# Shaping a nanobody against the toxin RelE

The target is the addiction module toxin RelE from Bacillaceae, possibly a single domain of it: MNMGNEFWHEEIINFDLTIIAAQIQDFDVFYDSFTDSINKAKQKPFRPGWDLRYDLKEWFEYKFFSMKDPSLKDKPDMRFVYYYDRDYKNIYILAVGWRNAKETRSSDEQQSIFYIASERLKNYNPGCWRKIR

The starting binder is a nanobody: QVQLQESGGGLVQPGGSLRLSCIASGRVDDILFVGWFRQVPGKERTFVSGISTSTDLLYYVNSVKGRFTISRDRAKNTVYLQMNSLKPEDTAVYYCAALTFETFKYYWGQGTQVTVSS

This is the structural model for those sequences.
């Protein structure tokens, strides 16, 4: 299979992953789920209902679990926001985190992953993309 | 690829202090986050405190805020955990762990015992 490149916004490494590392019970389980989900997004990048709107128009969300064996009552607690370039088969991961603002969030604008993603686009710098694989 | 060695554990009375050290060697430039974790027998390791090597942001679990301070000495590739106002519930094996940029997996030290008892 000929797959394109995977890029992450640099702030995923500098902020998102360290925030998750400080809050999550098992980072390795989260990371395996994250990478598996990125691979699934590459296989089927344009899922109905996962397209985003407004400031994130043309971007998608991917819903996934941070734990290995979620109960039947659990809903996906994590999201990543991505763009898929069909022509080059590249995926761009803009942000990853909890769907809801967690413990340290107190902003009047709700510090959701979608707010974080929109702020990264607002302050866009083409040098922000880090090739991961 | 990265090796970690903890030291500074011991036996201390409630209200006492200890300073843990975590010395990193090997591919230390690959480290993006250093965390301290602790484990009570029969339980899973839990996060205590961490420091980002790129932003120097500090992280603490609520139960240690105001009592524990994480810091680092870049020249010595060492991360410290200053533990003040120690309580019996702080008794655990403390582990240093480094999250590496290339793998995004933790490398773990061997652990150091901290016992808070009268």
């Amino acid at each position: 299979m000929n797959m394109g490149n995977e890029f992450w916004h640099e702030e995923i490494i500098n902020f998102d992953l360290t925030i998750i590392a400080a809050q999550i019970q098992d980072f390795d389980v989260f990371y395996d789920s994250f990478t598996d989900s990125i691979n699934k997004a590459k296989q089927k990048p344009f899922r109905p209902g996962w397209d985003l709107r407004y400031d994130l128009k043309e971007w998608f969300e991917y819903k996934f679990f941070s734990m290995k064996d979620p109960s039947l009552k659990d809903k996906p607690d994590m999201r990543f926001v991505y763009y898929y370039d069909r022509d080059y088969k590249n995926i761009y991961i803009l942000a990853v985190g909890w769907r809801n603002a967690k413990e340290t969030r107190s902003s009047d604008e709700q510090q959701s992953i979608f707010y974080i993603a929109s702020e990264r686009l607002k302050n866009y710098n083409p040098g922000c993309w880090r090739k991961i694989r | 690829q990265v090796q970690l060695q903890e030291s500074g554990g011991g036996l201390v009375q409630p209200g006492g202090s200890l300073r843990l050290s975590c010395i990193a060697s090997g591919r230390v430039d690959d480290i993006l986050f250093v965390g301290w974790f602790r484990q009570v027998p029969g339980k899973e390791r839990t996060f205590v405190s961490g420091i980002s090597t790129s932003t120097d942001l500090l992280y603490y679990v609520n139960s240690v805020k105001g009592r524990f301070t994480i810091s680092r000495d870049r020249a010595k590739n060492t991360v410290y955990l200053q533990m003040n106002s120690l309580k019996p519930e702080d008794t655990a094996v403390y582990y240093c762990a480094a999250l590496t940029f290339e793998t995004f997996k933790y490398y773990w030290g061997q652990g150091t015992q901290v016992t808070v008892s009268s």

The site is largely helical. Target I13, F15, L17, I19, A21, A22, F27 and Y31 offer nonpolar surface, with W8 on a nearby strand, while N14, T18, Q25, D28 and D32 offer polar groups. The nanobody meets it with all three CDR loops and some framework.

Every structure and outcome here is a computed prediction, and none comes from an assay. Numbering runs sequentially along each chain, without an antibody scheme. Mutated residues are always the binder's, and each step builds on the current lead, the best design so far.

## Step 1

Do L32->H, F33->M and Y106->A reduce affinity? Binder L32 grazes target I13 and T18, F33 packs against T18 and A21, and Y106 rests on F27.

Yes, predicted affinity falls sharply, and no reliable pose emerges. Losing aromatic rings from both CDR1 and CDR3 may strip away too much packing. The starting design stays.

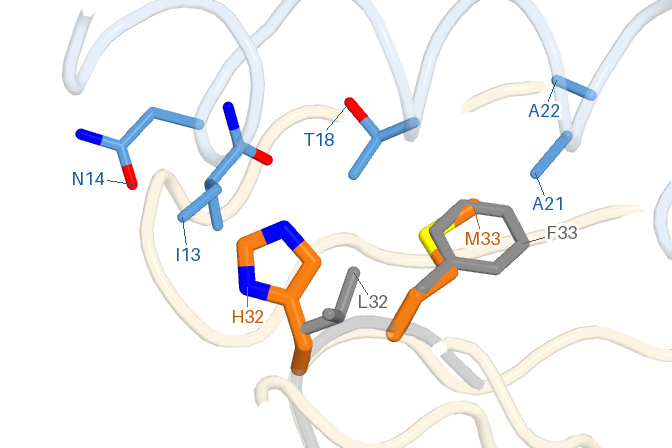
F33->M and L32->H overlaid on the earlier pose near target I13, T18 and A21, with old side chains gray, new ones orange and target residues blue. The close-ups each come from a single predicted structure, whose polar contacts are dashed; the discussion ignores those that don't recur across predictions.

## Step 2

True or false: Y59->T, F101->K, K105->M and Y106->V would boost affinity. Binder Y59 hydrogen-bonds to target T18 and packs on T18, I19 and A22. F101 touches I13, K105 forms a salt bridge with D32, and Y106 meets F27.

False; predicted affinity plunges, with no convincing placement. Three rings and a charge pair go at once, so the blame cannot be apportioned.

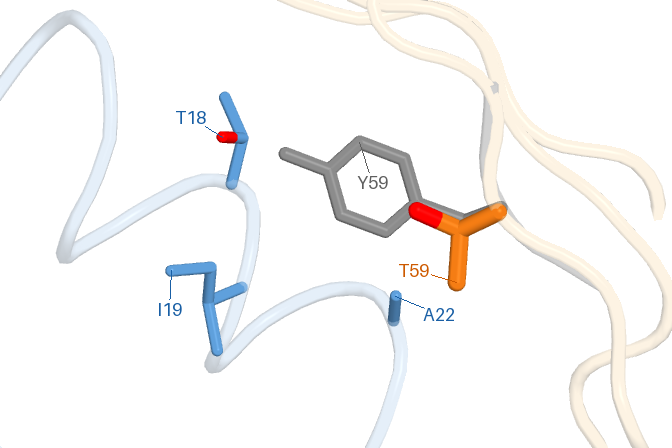
Y59->T overlaid on the earlier pose beside target T18, I19 and A22.

## Step 3

Is the set F33->A, T55->M, L57->Y and Y59->Q an upgrade? Binder F33 and Y59 cover the helix around target T18, T55 touches N14 and F15, and L57 touches F15.

No, it is a large predicted downgrade, and the pose is uncertain. Alanine and glutamine probably cannot replace the broad faces that the rings lay against the helix.

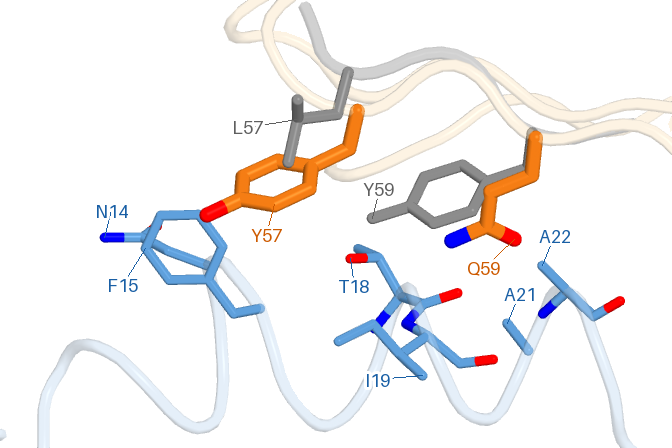
Y59->Q and L57->Y overlaid on the earlier pose near target F15, T18, I19 and A22.

## Step 4

Do L32->I and F101->Y weaken binding? Binder L32 only brushes target I13 and T18, while F101 packs against I13.

No, predicted affinity increases, and this becomes the current lead. Both I32 and Y101 now pack on target I13. Isoleucine branches closer to the backbone, which may fit better here, while tyrosine preserves the ring. Either mutation could carry the gain.

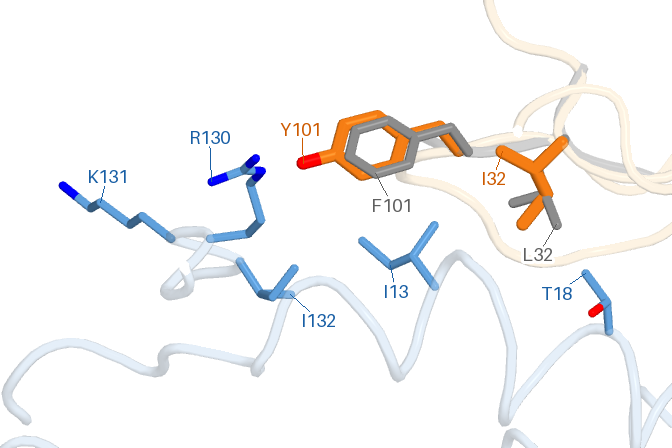
F101->Y and L32->I with target I13, T18, R130 and I132.

## Step 5

True or false: V28->T, S52->A, L57->I and Y106->M would strengthen binding. Binder V28 has no lasting contact, S52 skims target N14 and T18, L57 meets F15, and Y106 meets F27.

True, predicted affinity goes up, and all four carry forward. A52 packs on target T18, I57 keeps F15, and M106 keeps F27 while adding a backbone hydrogen bond to D28. Binder T28 makes no steady contact. Elsewhere, binder E44 gains packing on target Q25 and T55 loses N14. Snugger nonpolar contacts and the new bond plausibly help together.

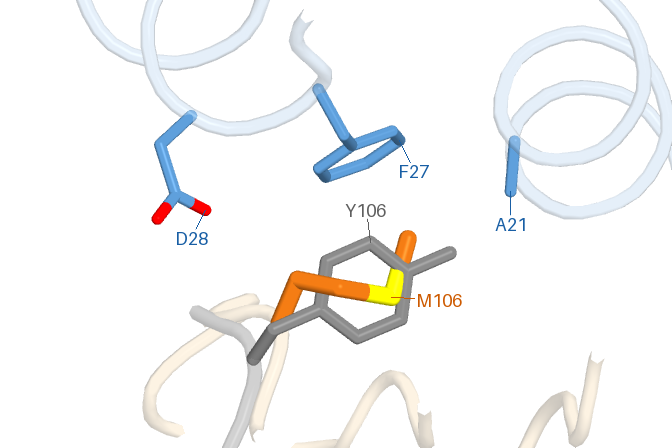
Y106->M with target A21, F27 and D28.

## Step 6

Is the combination S54->G, L99->V, Y101->V and F104->H an upgrade? Binder S54 hydrogen-bonds to target N14, L99 touches F27, Y101 touches I13, and F104 nestles among W8, I13, L17 and Y31.

No, it is a steep predicted downgrade. G54 loses its contact, though both valines keep their partners. H104 retains target Y31 and hydrogen-bonds to D32, but gives up W8, I13 and L17. A smaller, more polar ring probably suits this hydrophobic pocket poorly.

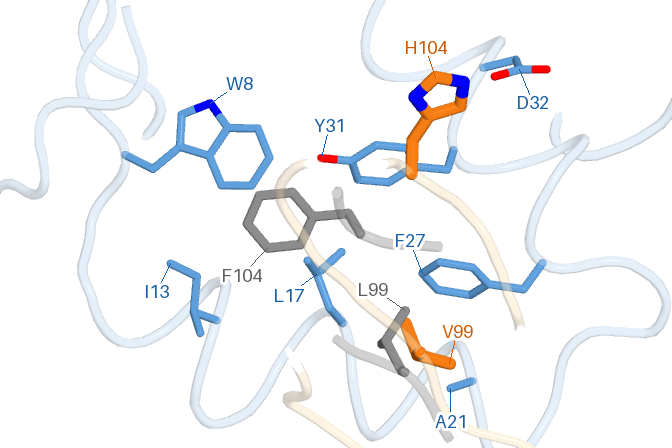
F104->H and L99->V among target W8, I13, L17, F27, Y31 and D32.

## Step 7

Do S54->V and D56->G reduce affinity? Binder S54 hydrogen-bonds to target N14, and D56 has no steady partner.

No, predicted affinity seems steady, and the current lead stays. V54 and binder T55 now pack against target N14, while G56 makes no lasting contact. Packing may compensate for the lost hydrogen bond.

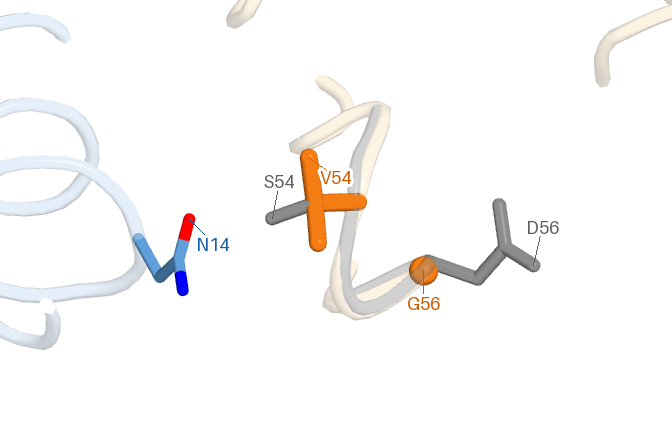
S54->V and D56->G near target N14.

## Step 8

True or false: S54->M and T55->A would boost affinity. Binder S54 bonds to target N14, and T55 rests against F15.

False; predicted affinity stays about level, so neither is kept. M54 packs on target N14, while A55 leaves F15 and just grazes N14. Small contacts shift elsewhere too. This part of CDR2 appears tolerant, with the serine's hydrogen bond again replaceable.

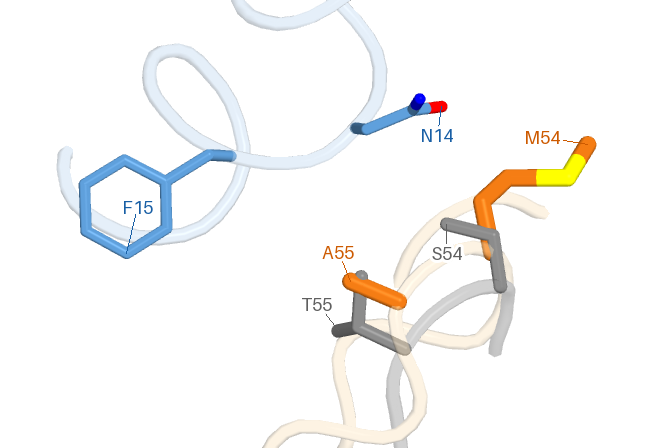
T55->A and S54->M beside target N14 and F15.

## Step 9

Are F33->Y and I57->T an upgrade? Binder F33 covers target T18, A21 and A22, and I57 packs against F15.

No, they are a predicted downgrade. Y33 keeps the same partners, but T57 scarcely reaches target F15. The shorter, more polar threonine is a likely cause, although the added hydroxyl on Y33 could also carry a cost.

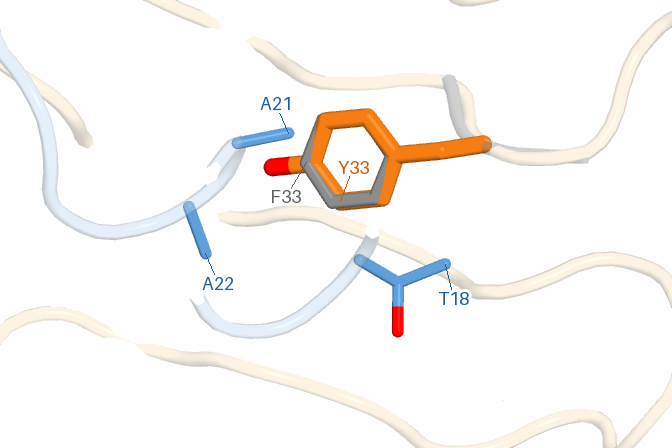
F33->Y against target T18, A21 and A22.

## Step 10

Do T53->S, T100->I and E102->G weaken binding? None of these binder residues touches the target steadily.

No, predicted affinity increases, making this the current lead. The new residues also lack steady contacts, but binder F104 trades target I13 for I132. The contacts do not really explain the gain; a change in loop shape or flexibility is one possibility.

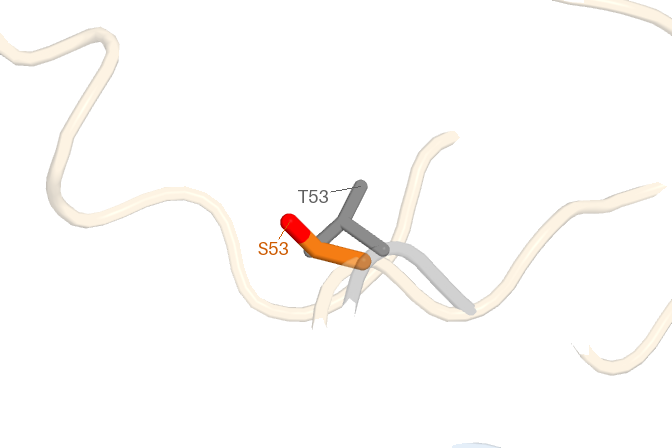
T53->S, with no target residue close enough to be drawn.

## Step 11

True or false: F33->Y and F104->T would raise affinity. Binder F33 lies over target T18, A21 and A22, and F104 sits among W8, L17, Y31 and I132.

False; predicted affinity drops heavily, and no dependable pose remains. Y33 still allowed a pose in step 9, so suspicion falls mainly on threonine, which is probably too small and polar for the pocket.

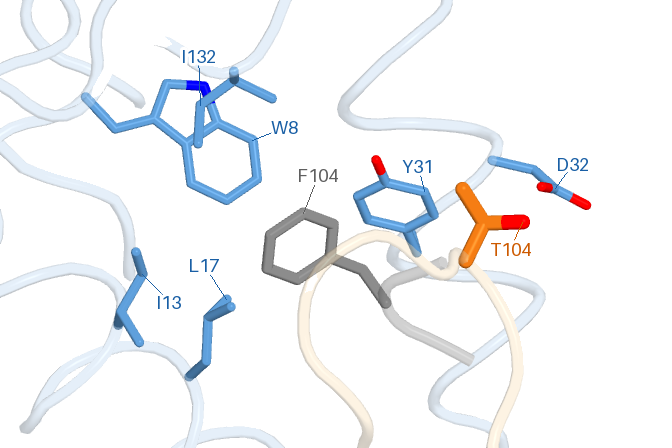
F104->T overlaid on the earlier pose among target W8, L17, Y31 and I132.

## Step 12

Are T55->V and Y101->V an upgrade? Binder T55 touches target F15, and Y101 touches I13.

No, the prediction is a downgrade. V55 packs on target N14 and F15, and V101 still reaches I13. Elsewhere some packing is gained, but binder F104 loses target I132, Y59 loses A22, and E44 loses its hydrogen bond to Q25. The ring at 101 may help seat the wider interface.

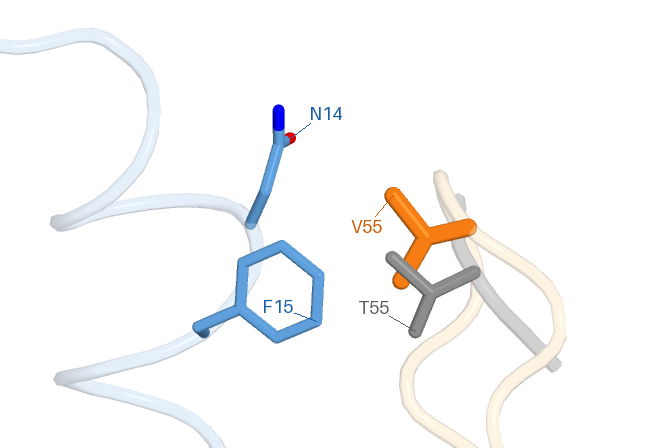
T55->V beside target N14 and F15.

## Step 13

Do F33->Q, I57->Y, F104->M and K105->Y reduce affinity? Binder F33 covers target T18, A21 and A22, I57 meets F15, and F104 fills the pocket by W8. K105 lies along D28 and Y31 and pairs with D32.

Yes, predicted affinity falls a long way, without a trustworthy pose. Methionine is hydrophobic but lacks a flat face, and tyrosine cannot form lysine's salt bridge. Any of the four could contribute.

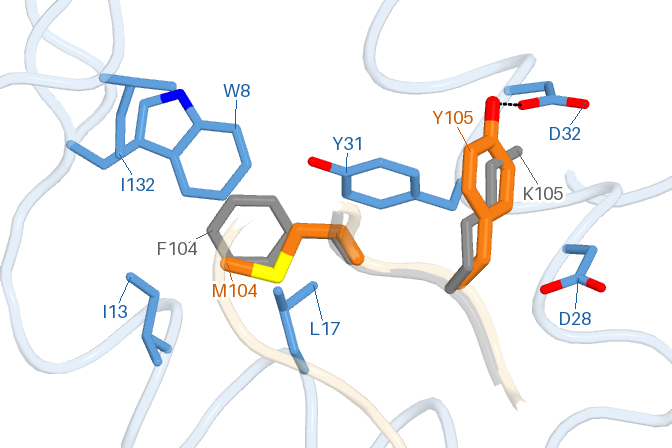
F104->M and K105->Y with target W8, L17, D28, Y31 and D32.

## Step 14

True or false: Y59->L, Y101->D and F104->Y would boost affinity. Binder Y59 engages target T18, I19 and A22, Y101 meets I13, and F104 touches W8, L17, Y31 and I132.

False; predicted affinity goes down. L59 keeps only target I19, D101 leaves I13 for a salt bridge with R130, and Y104 swaps I132 for I13. The new charge pair apparently cannot repay the lost packing and the lost hydrogen bond to target T18.

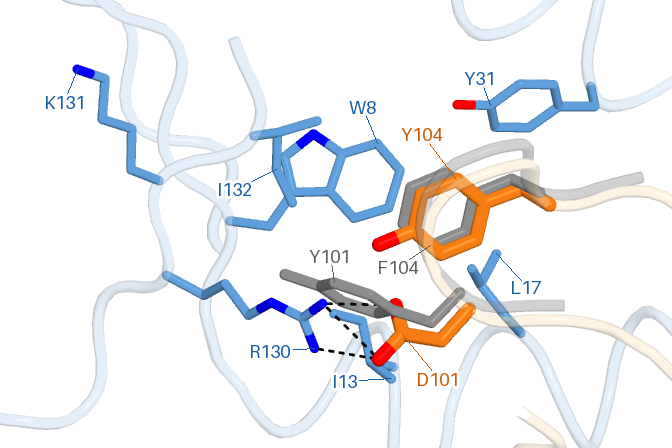
F104->Y and Y101->D with target W8, I13, L17, Y31, R130 and I132.

## Step 15

Is the set A52->R, L58->F, L99->I and F104->Y an upgrade? Binder A52 touches target T18, L58 has no steady contact, L99 meets F27, and F104 occupies its hydrophobic pocket.

No, it is a major predicted downgrade. R52 hydrogen-bonds to the backbone of target N14 and packs on F15 and T18. I99 keeps F27, Y104 again swaps I132 for I13, and F58 stays off the target. Binder F33, S54 and T55 all lose contacts, suggesting that the bulky arginine crowds its neighbors.

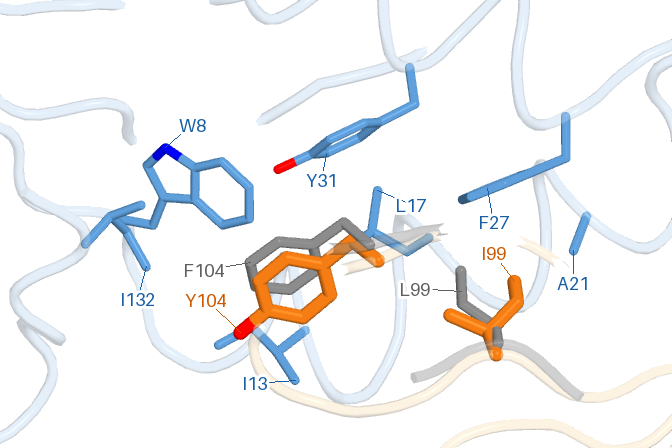
F104->Y and L99->I among target W8, I13, L17, F27 and Y31.

## Step 16

Do F33->L, I57->S and F104->N weaken binding? Binder F33 packs around target A21, I57 against F15, and F104 among W8, L17, Y31 and I132.

Yes, predicted affinity decreases greatly, and the binder finds no reliable position. Each loop gives up nonpolar surface, and serine and asparagine are probably poor partners for such oily patches.

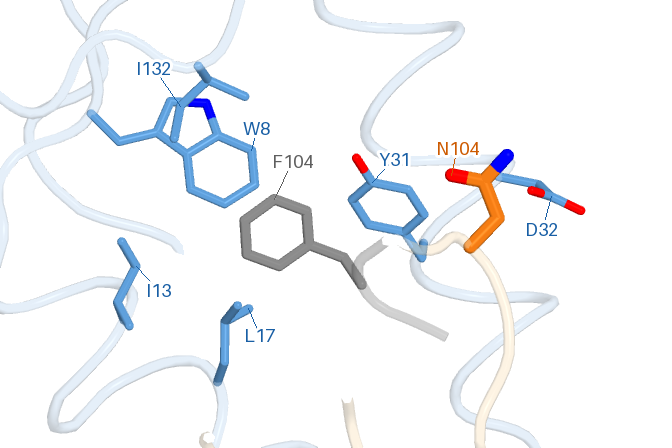
F104->N overlaid on the earlier pose among target W8, L17, Y31 and I132.

## Step 17

True or false: F33->L, L58->R and L99->F would strengthen binding. Binder F33 spans target T18, A21 and A22, L58 lacks a steady partner, and L99 touches F27.

False; predicted affinity falls steeply, and the pose changes. L33 keeps only target T18, R58 makes no lasting contact, and F99 leaves F27 for L17, T18 and A21. The new ring seems to take over some of F33's former surface, perhaps reseating the binder unfavorably.

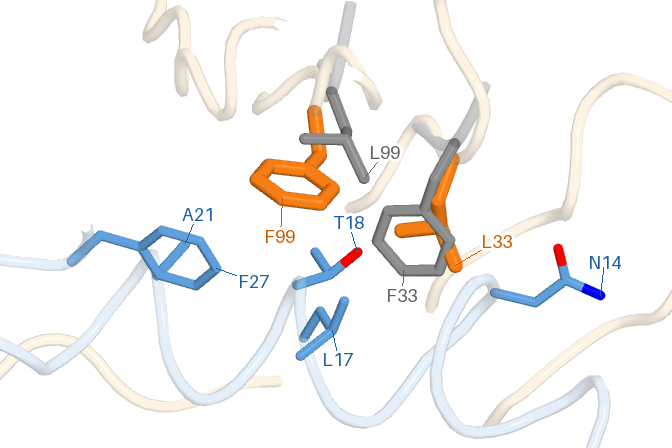
L99->F and F33->L near target L17, T18, A21 and F27, with the earlier binder overlaid on the new pose.

## Step 18

Is the combination I57->G, L58->V, Y59->F and F104->G an upgrade? Binder I57 meets target F15, L58 has no steady contact, Y59 bonds to T18 and packs along its helix, and F104 fills the pocket by W8.

No, it is a large predicted downgrade with no credible pose. Glycines offer no side chains to pack, and phenylalanine lacks the hydroxyl of Y59. The emptied hydrophobic sites are the likelier cause.

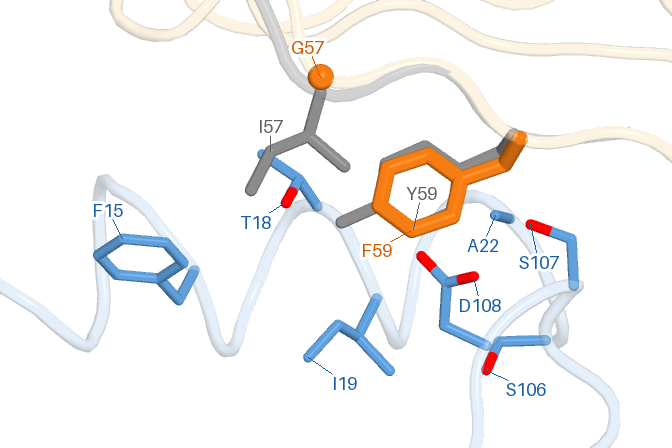
Y59->F and I57->G overlaid on the earlier pose near target F15, T18, I19 and A22.

## What this target wants from a binder

The best design comes from step 10 and also carries the mutations of steps 4 and 5. Its modelled interface is confident, and it is predicted to bind far better than the start: QVQLQESGGGLVQPGGSLRLSCIASGRTDDIIFVGWFRQVPGKERTFVSGIASSTDILYYVNSVKGRFTISRDRAKNTVYLQMNSLKPEDTAVYYCAALIYGTFKMYWGQGTQVTVSS

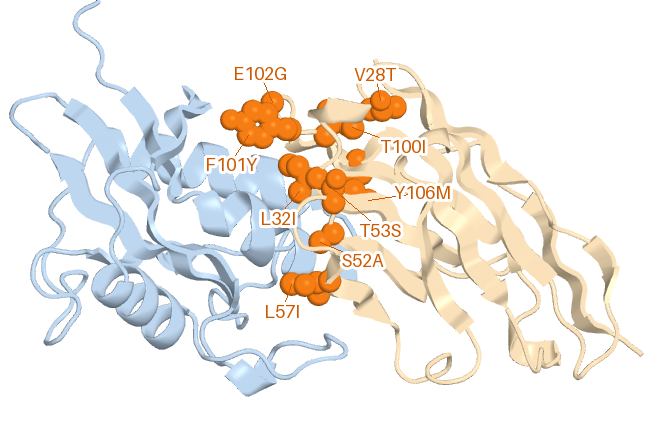
The final complex, with the target pale blue, the binder pale orange and side chains that differ from the start as orange spheres.

The predictions favor aromatic anchors: binder F104 among target W8, L17, Y31 and I132, F33 over T18, A21 and A22, and Y59 packing along that helix while hydrogen-bonding to T18. Every variant replacing one of these fares worse, although always alongside other mutations.

Around them, the predictions favor fitted, mostly nonpolar side chains: binder I32 and Y101 on target I13, a small A52 on T18, I57 on F15, and L99 and M106 on F27. Polar support comes from binder K105 pairing with target D32, the M106 backbone bond to D28, and framework E44 and R45 bonding to Q25. Binder positions 54 to 56 look more forgiving, and residues without target contacts can still matter.

The predictions argue against shrinking the anchors, putting polar side chains on the hydrophobic patches, adding bulk at binder positions 52 or 99, and giving up established packing for a new salt bridge.